# Shaping a nanobody against an ArsR family regulator

The target, an ArsR family transcriptional regulator from unclassified Candidatus Bathyarchaeota: MGRRRLVFDYRSWKARVVAMELTSKLGRAIIGRMREKTYITASQLARDLNAPLPTVLYHLTRLRIAGLVEMYRGYGKRFRPVIYYKLSPSEVVIDLGGEKIERGGEGENRDRGGCDRERRGSKL

The starting nanobody: QVQLVETGGGLVQPGGSLRLSCTASGFTVKHEFLTWYRQAPGKQRELVAVIYPDDGSTNYTDSVRGRFTISRDNTKNMVYLQMNSLKPEDTAVYYCNVLTLRSWGQGTQVTVSS

Predicted complex (target, then binder):
């Protein structure tokens, strides 16, 4: 619909997945191709990028569990069931945990309340 | 809100033609996986026609191949199903859908009877 933004704490395993995929030449190529095609199968990615299918599936699986890629059951050209992949967010933010500056609608201020400054009861 | 609304159904005699329309709102149909399904009384919903997003090619279930044509108009944000040479077995509620939309509209009834 509109832009979708994912925010990950820099210490999270999801932030680590993002960093690893952006470091990988194939990881970047997969993301780039998915920016060009809204829906794509793993086999098409493997053909387009001249890469082994198992390696493409490895990257897609990591991206999916990190929330960057969604899977949809669709139909191939022979109406056989196939899985289509779609890139979920337009933006990924790695939150370094610094002091927050209030901004309307961005939502960066809350995990489980850890370092938030409440007037009462918070440690310093 | 994301919505697909089907129109254009009706009663026709065998051998007749109808054109179904699907109006999309809240998203654009360009580059979407576009489908028409149908559901006859007492039967499961079945795929009828598709436009693939990768190359814009079309495909049809065997029972309608050569008689039905799926198309889209990106300027009007609409999807169409042209149905020619209609048969009694084409009687069903017809639905359009996109791959990411998990809900169904009300559909449009097509009835082919003599």

The target site comprised strand residues Tyr72 to Gly76, Phe79, Tyr84 and Lys86, loop residues Met1, Lys37 to Tyr39 and Lys77, and helical Glu36. Mutations were all in the nanobody, numbered sequentially along its chain. All structures and effects on binding were model predictions, not measurements. Each step began from the working design, the best so far.

## 1. Position 53

Alanine went in place of CDR2's Pro53, which rested against target Tyr39. The variant showed essentially unchanged predicted binding and was not kept. Alanine preserved the contact, so the proline ring seemed dispensable.

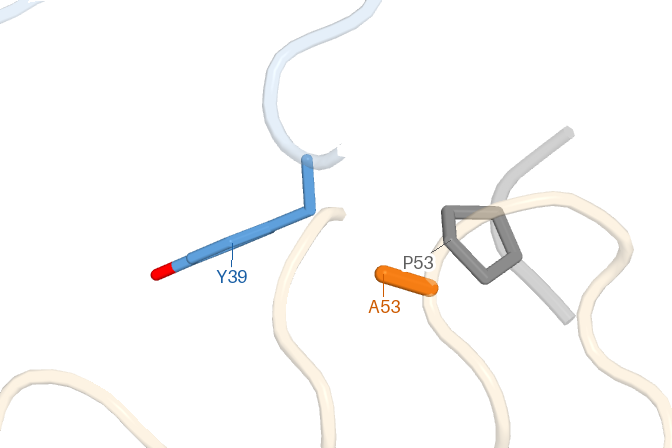
Alanine in place of Pro53 beside target Tyr39, with the old side chain gray, the new orange and target residues blue. Throughout, dashed lines are the polar contacts of just the one model drawn; the text counts only contacts that most of the models share.

## 2. Positions 52 and 102

Histidine went in place of CDR2's Tyr52, which lay against target Gly76 and Lys77 and hydrogen-bonded to the Gly76 backbone. Aspartate replaced CDR3's Arg102, which grazed target Tyr72. Following these mutations, the target was predicted to be bound about as well as by the working design, which stayed. His52 only brushed target Tyr75 and Tyr84, and Asp102 made no lasting contact. A new salt bridge from binder Glu32 to target Lys86 perhaps compensated.

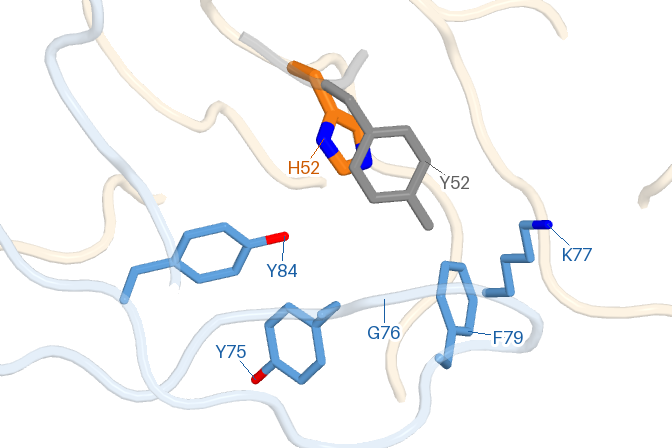
Histidine in place of Tyr52, near target Tyr75, Gly76, Lys77 and Tyr84.

## 3. Positions 52 and 99

Leucine went in place of Tyr52, beside target Gly76, and phenylalanine in place of CDR3's Leu99, which nestled among target Tyr39, Tyr72 and Tyr84. The predicted effect was strongly unfavorable, and no reliable complex emerged. Leucine's side chain cannot hydrogen-bond, and phenylalanine may have crowded the tyrosines.

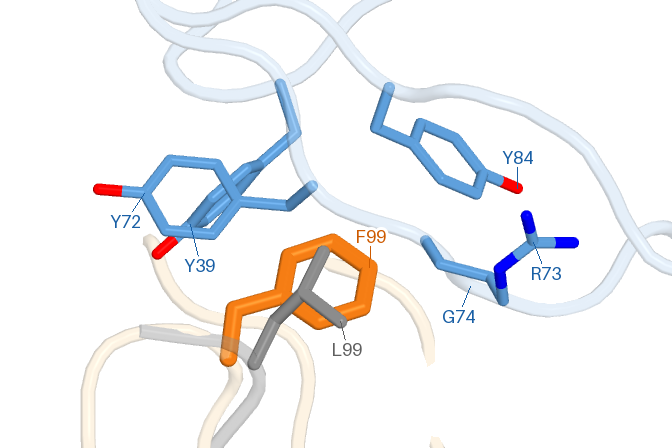
Phenylalanine in place of Leu99, overlaid on the earlier pose near target Tyr39, Tyr72 and Tyr84.

## 4. Positions 52, 57 and 99

Serine went in place of Tyr52, lysine in place of Leu99, and leucine in place of CDR2's Ser57, a hydrogen-bond partner of target Lys77. Together they compromised predicted affinity, and the binder's placement became uncertain. A charge among the target tyrosines was one plausible cost, the missing ring at 52 another.

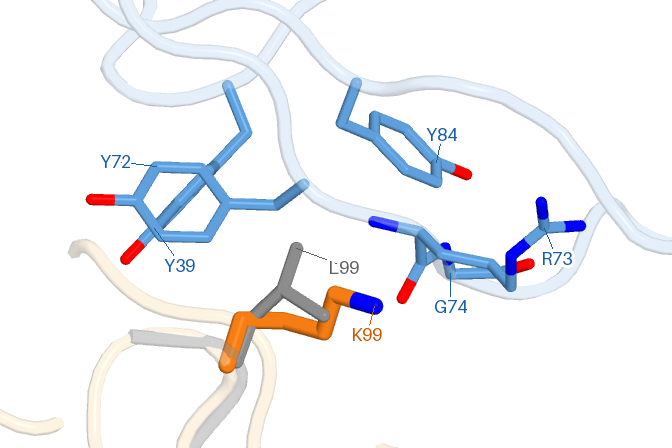
Lysine in place of Leu99, overlaid on the earlier pose near target Tyr39, Tyr72 and Tyr84.

## 5. Positions 50 and 54

In CDR2, tyrosine went in place of Val50, which touched target Phe79, and tryptophan in place of Asp54, which skimmed target Lys37 and Lys77. The variant showed similar predicted binding and was set aside. Tyr50 reached target Tyr75 and Phe79 and took over the Gly76 hydrogen bond, while binder Tyr52 engaged target Tyr39 and Tyr84. Trp54 leaned on target Lys37. Gains and losses apparently balanced.

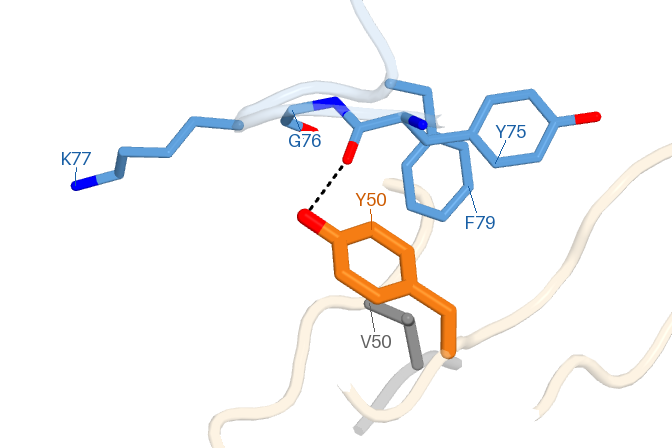
Tyrosine in place of Val50, near target Tyr75, Gly76 and Phe79.

## 6. Position 32

Isoleucine went in place of CDR1's Glu32, which hydrogen-bonded to target Tyr39. Following this mutation, the target was expected to be bound worse than by the working design. No dependable pose was found, but this lone change suggested that the carboxylate mattered.

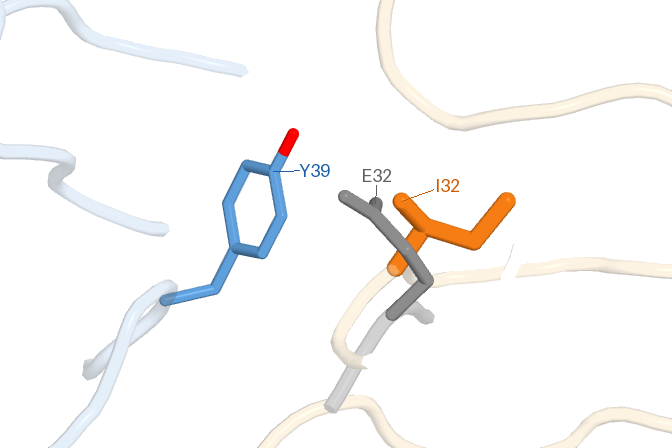
Isoleucine in place of Glu32, near target Tyr39.

## 7. Positions 33, 99 and 100

Proline went in place of CDR1's Phe33, alanine in place of Leu99, and glutamate in place of CDR3's Thr100. Between them, the old residues covered target Tyr39, Tyr72 and Tyr84. The computed effect was highly unfavorable, with no trustworthy pose. Stripping so much nonpolar surface probably left those rings poorly covered.

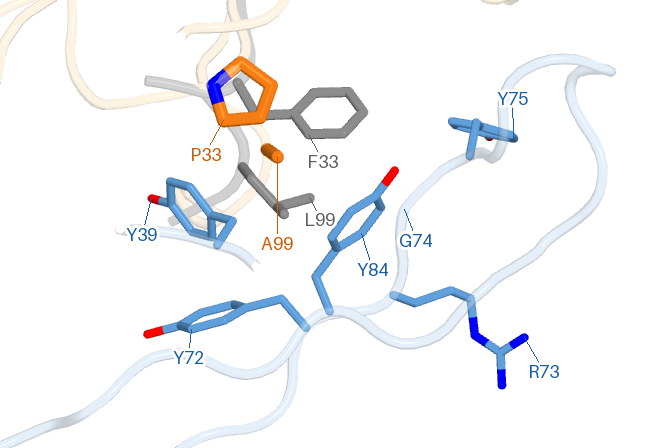
Proline and alanine in place of Phe33 and Leu99, overlaid on the earlier pose near target Tyr39, Tyr72 and Tyr84.

## 8. Position 52

Tryptophan went in place of Tyr52, the partner of target Gly76 and Lys77. The mutation boosted predicted affinity, and the variant became the working design. Trp52 spread across target Tyr75, Gly76, Lys77 and Phe79 and hydrogen-bonded to the Tyr75 backbone, while binder Asp54 gained a salt bridge to Lys77. The broader ring likely suited the backbone exposed around the glycine.

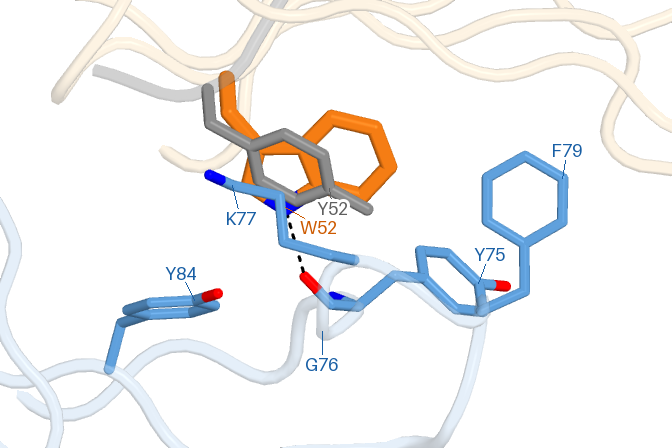
Tryptophan in place of Tyr52, near target Tyr75, Gly76, Lys77 and Phe79.

## 9. Positions 33 and 52

Methionine went in place of Phe33, now against target Tyr39 and Tyr84, and serine in place of Trp52, which covered the target's Gly76 region. The variant showed much poorer predicted binding and could not be placed reliably. Serine probably left a gap, though methionine may have shared the blame.

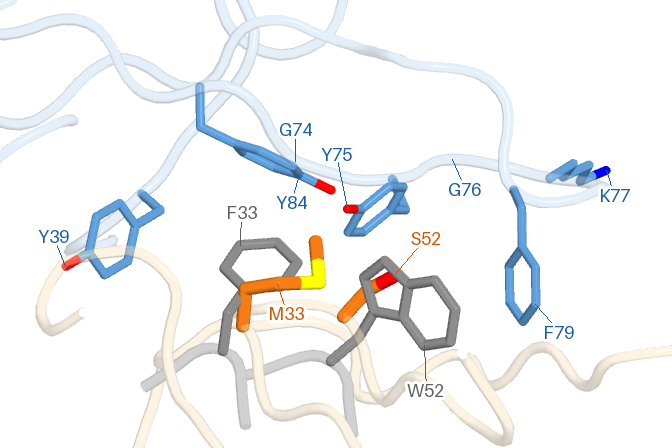
Serine and methionine in place of Trp52 and Phe33, near target Tyr39, Gly76 and Tyr84.

## 10. Positions 31 and 33

In CDR1, leucine went in place of His31, which grazed target Thr38 and Tyr39, and isoleucine in place of Phe33, against target Tyr39 and Tyr84. Following these mutations, the target was predicted to be bound better, and both were carried forward. Each kept its predecessor's partners. Binder Asp54 gained a salt bridge to target Lys37, while Trp52 left target Tyr75. These shifts did not clearly explain the gain.

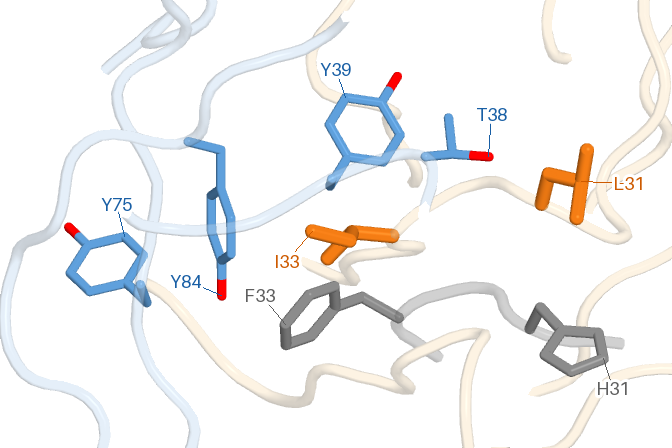
Isoleucine and leucine in place of Phe33 and His31, near target Thr38, Tyr39 and Tyr84.

## 11. Positions 31, 33 and 101

Valine went in place of the peripheral Leu31, and leucine in place of Ile33, against target Tyr39 and Tyr84. Valine also replaced CDR3's Leu101, which had no stable target contact. The predicted effect was unfavorable. These positions' contacts were unchanged, but binder Asp54 lost its bridge to target Lys77. Side-chain shape at 33 possibly mattered.

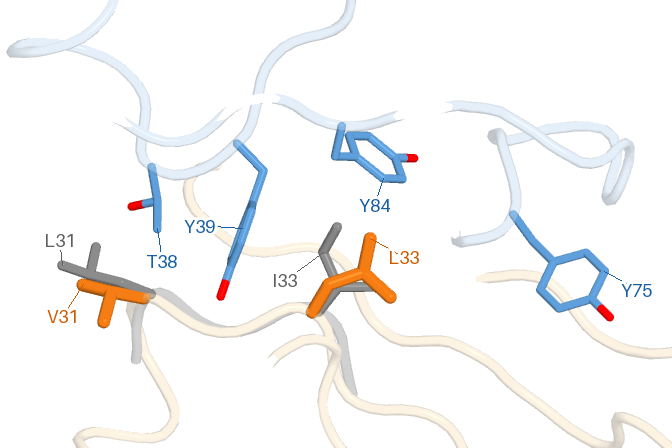
Leucine and valine in place of Ile33 and Leu31, near target Thr38, Tyr39 and Tyr84.

## 12. Positions 57 and 59

In CDR2, alanine went in place of Ser57 and glycine in place of Asn59. Both old residues hydrogen-bonded to target Lys77, and Asn59 also touched target Phe79. The pair compromised modelled affinity. Ala57 still touched Lys77 and Gly59 skimmed Phe79, but both bonds vanished, as did binder Asp54's salt bridges. New links to target Thr38 and Lys86 apparently fell short of compensating.

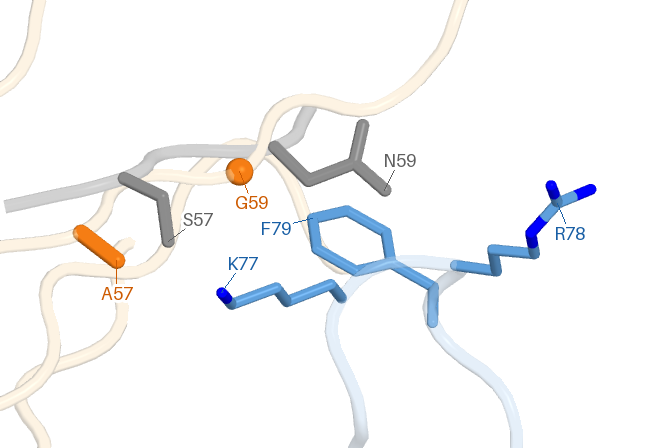
Glycine and alanine in place of Asn59 and Ser57, near target Lys77 and Phe79.

## 13. Positions 34, 50 and 59

Valine went in place of CDR1's Leu34, which lacked steady target contact. Isoleucine replaced Val50 and glycine replaced Asn59, both neighbors of target Phe79. The variant showed better predicted binding and became the working design. Ile50 reached target Tyr75 as well as Phe79, while Gly59 barely met Phe79. Salt bridges to target Lys77 disappeared, but binder Asp54 hydrogen-bonded to target Thr38 and binder Glu32 paired with target Lys86. Those two gains had also appeared in step 12, so fuller packing at 50, the retained Ser57 or Val34 may have made the difference.

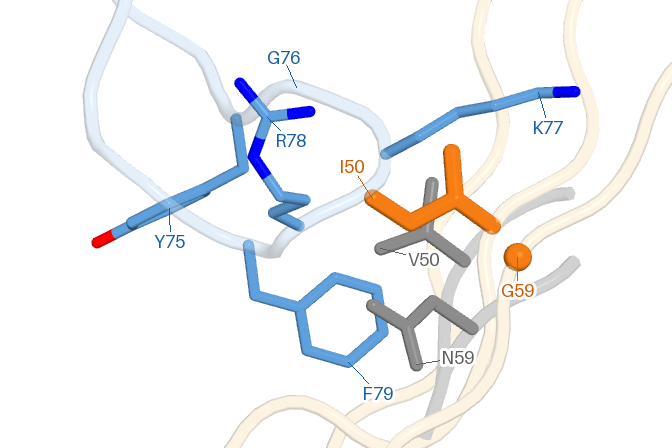
Isoleucine and glycine in place of Val50 and Asn59, near target Tyr75, Lys77 and Phe79.

## 14. Positions 26, 31 and 99

Proline went in place of CDR1's Gly26, which brushed target Met1, tryptophan in place of the peripheral Leu31, and lysine in place of Leu99, amid the target tyrosines. Following these mutations, the target was expected to be bound far worse. Pro26 lost contact, Trp31 stayed marginal, and Lys99 only grazed target Tyr72 to Gly74. Losing leucine's nonpolar packing seemed the likeliest cause.

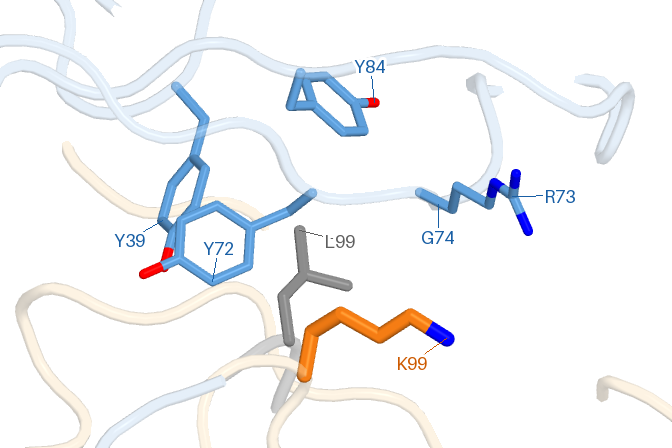
Lysine in place of Leu99, near target Tyr39, Tyr72 and Tyr84.

## 15. Positions 33, 50 and 54

Alanine went in place of Ile33 and leucine in place of Ile50, both seated on target aromatic rings. Serine replaced Asp54, which touched target Lys37 and bonded to Thr38's backbone and side chain. The predicted effect was severely unfavorable, with no credible pose. Both packing and hydrogen bonding may have suffered.

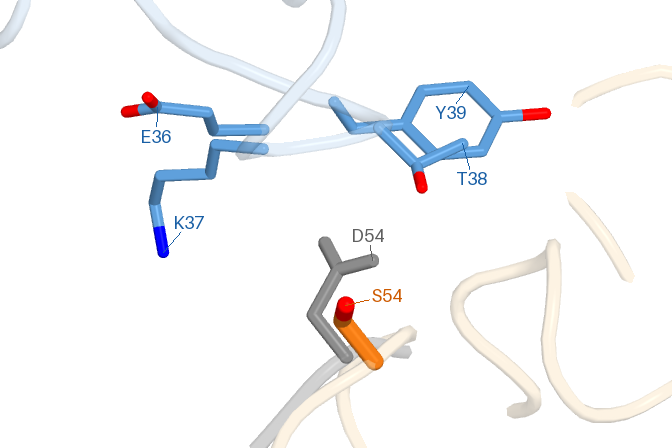
Serine in place of Asp54, overlaid on the earlier pose near target Lys37 and Thr38.

## 16. Positions 50 and 54

Valine went in place of Ile50, against target Tyr75 and Phe79, and tryptophan in place of Asp54, the partner of target Thr38. The mutations compromised predicted affinity. Val50 no longer reached Tyr75, Trp54 touched only target Lys37, and the bridge to target Lys86 disappeared. Tryptophan had been tolerated in step 5, perhaps because Asp54 then had no hydrogen bonds to lose.

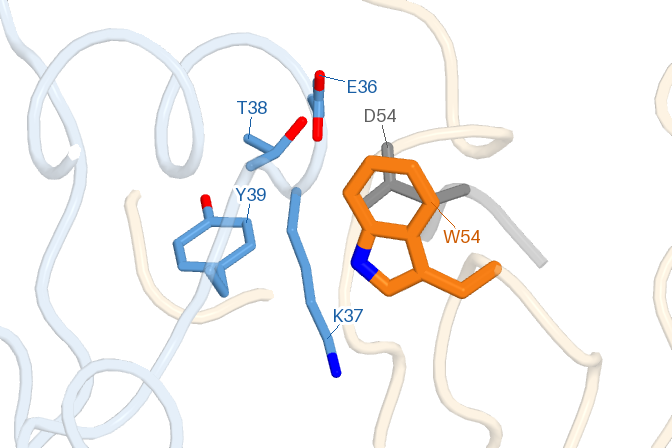
Tryptophan in place of Asp54, near target Lys37 and Thr38.

## What this target wants

The best design came from step 13: QVQLVETGGGLVQPGGSLRLSCTASGFTVKLEIVTWYRQAPGKQRELVAIIWPDDGSTGYTDSVRGRFTISRDNTKNMVYLQMNSLKPEDTAVYYCNVLTLRSWGQGTQVTVSS

It carried Leu31, Ile33, Val34, Ile50, Trp52 and Gly59. It was predicted to bind far better than the start, through a confidently modelled interface.

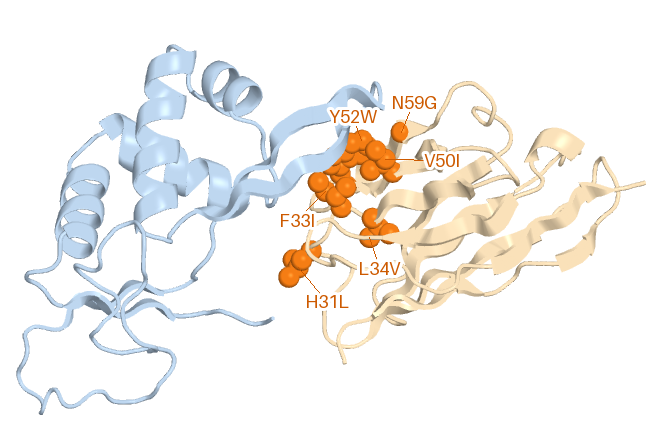
The final complex, with the target pale blue, the binder pale orange and side chains differing from the start as orange spheres.

The predictions favored nonpolar cover for two aromatic patches. Binder Ile33, Leu99 and Thr100 covered the patch formed by target Tyr39, Tyr72 and Tyr84. Ile50 and framework Leu47 met target Tyr75 and Phe79, with framework Thr61 also on Phe79. At 52 they favored tryptophan, which finally lay over target Gly76 and Lys77 and hydrogen-bonded to Tyr84.

They also favored acidic side chains at two positions: Glu32 for target Tyr39 and Lys86, and Asp54 for target Thr38, beside Lys37.

The clearest thing to avoid was swapping Glu32's carboxylate for a nonpolar group. Replacing Leu99, putting a very small residue at 33 or removing the ring at 52 also accompanied poorer predicted binding, though always alongside other mutations.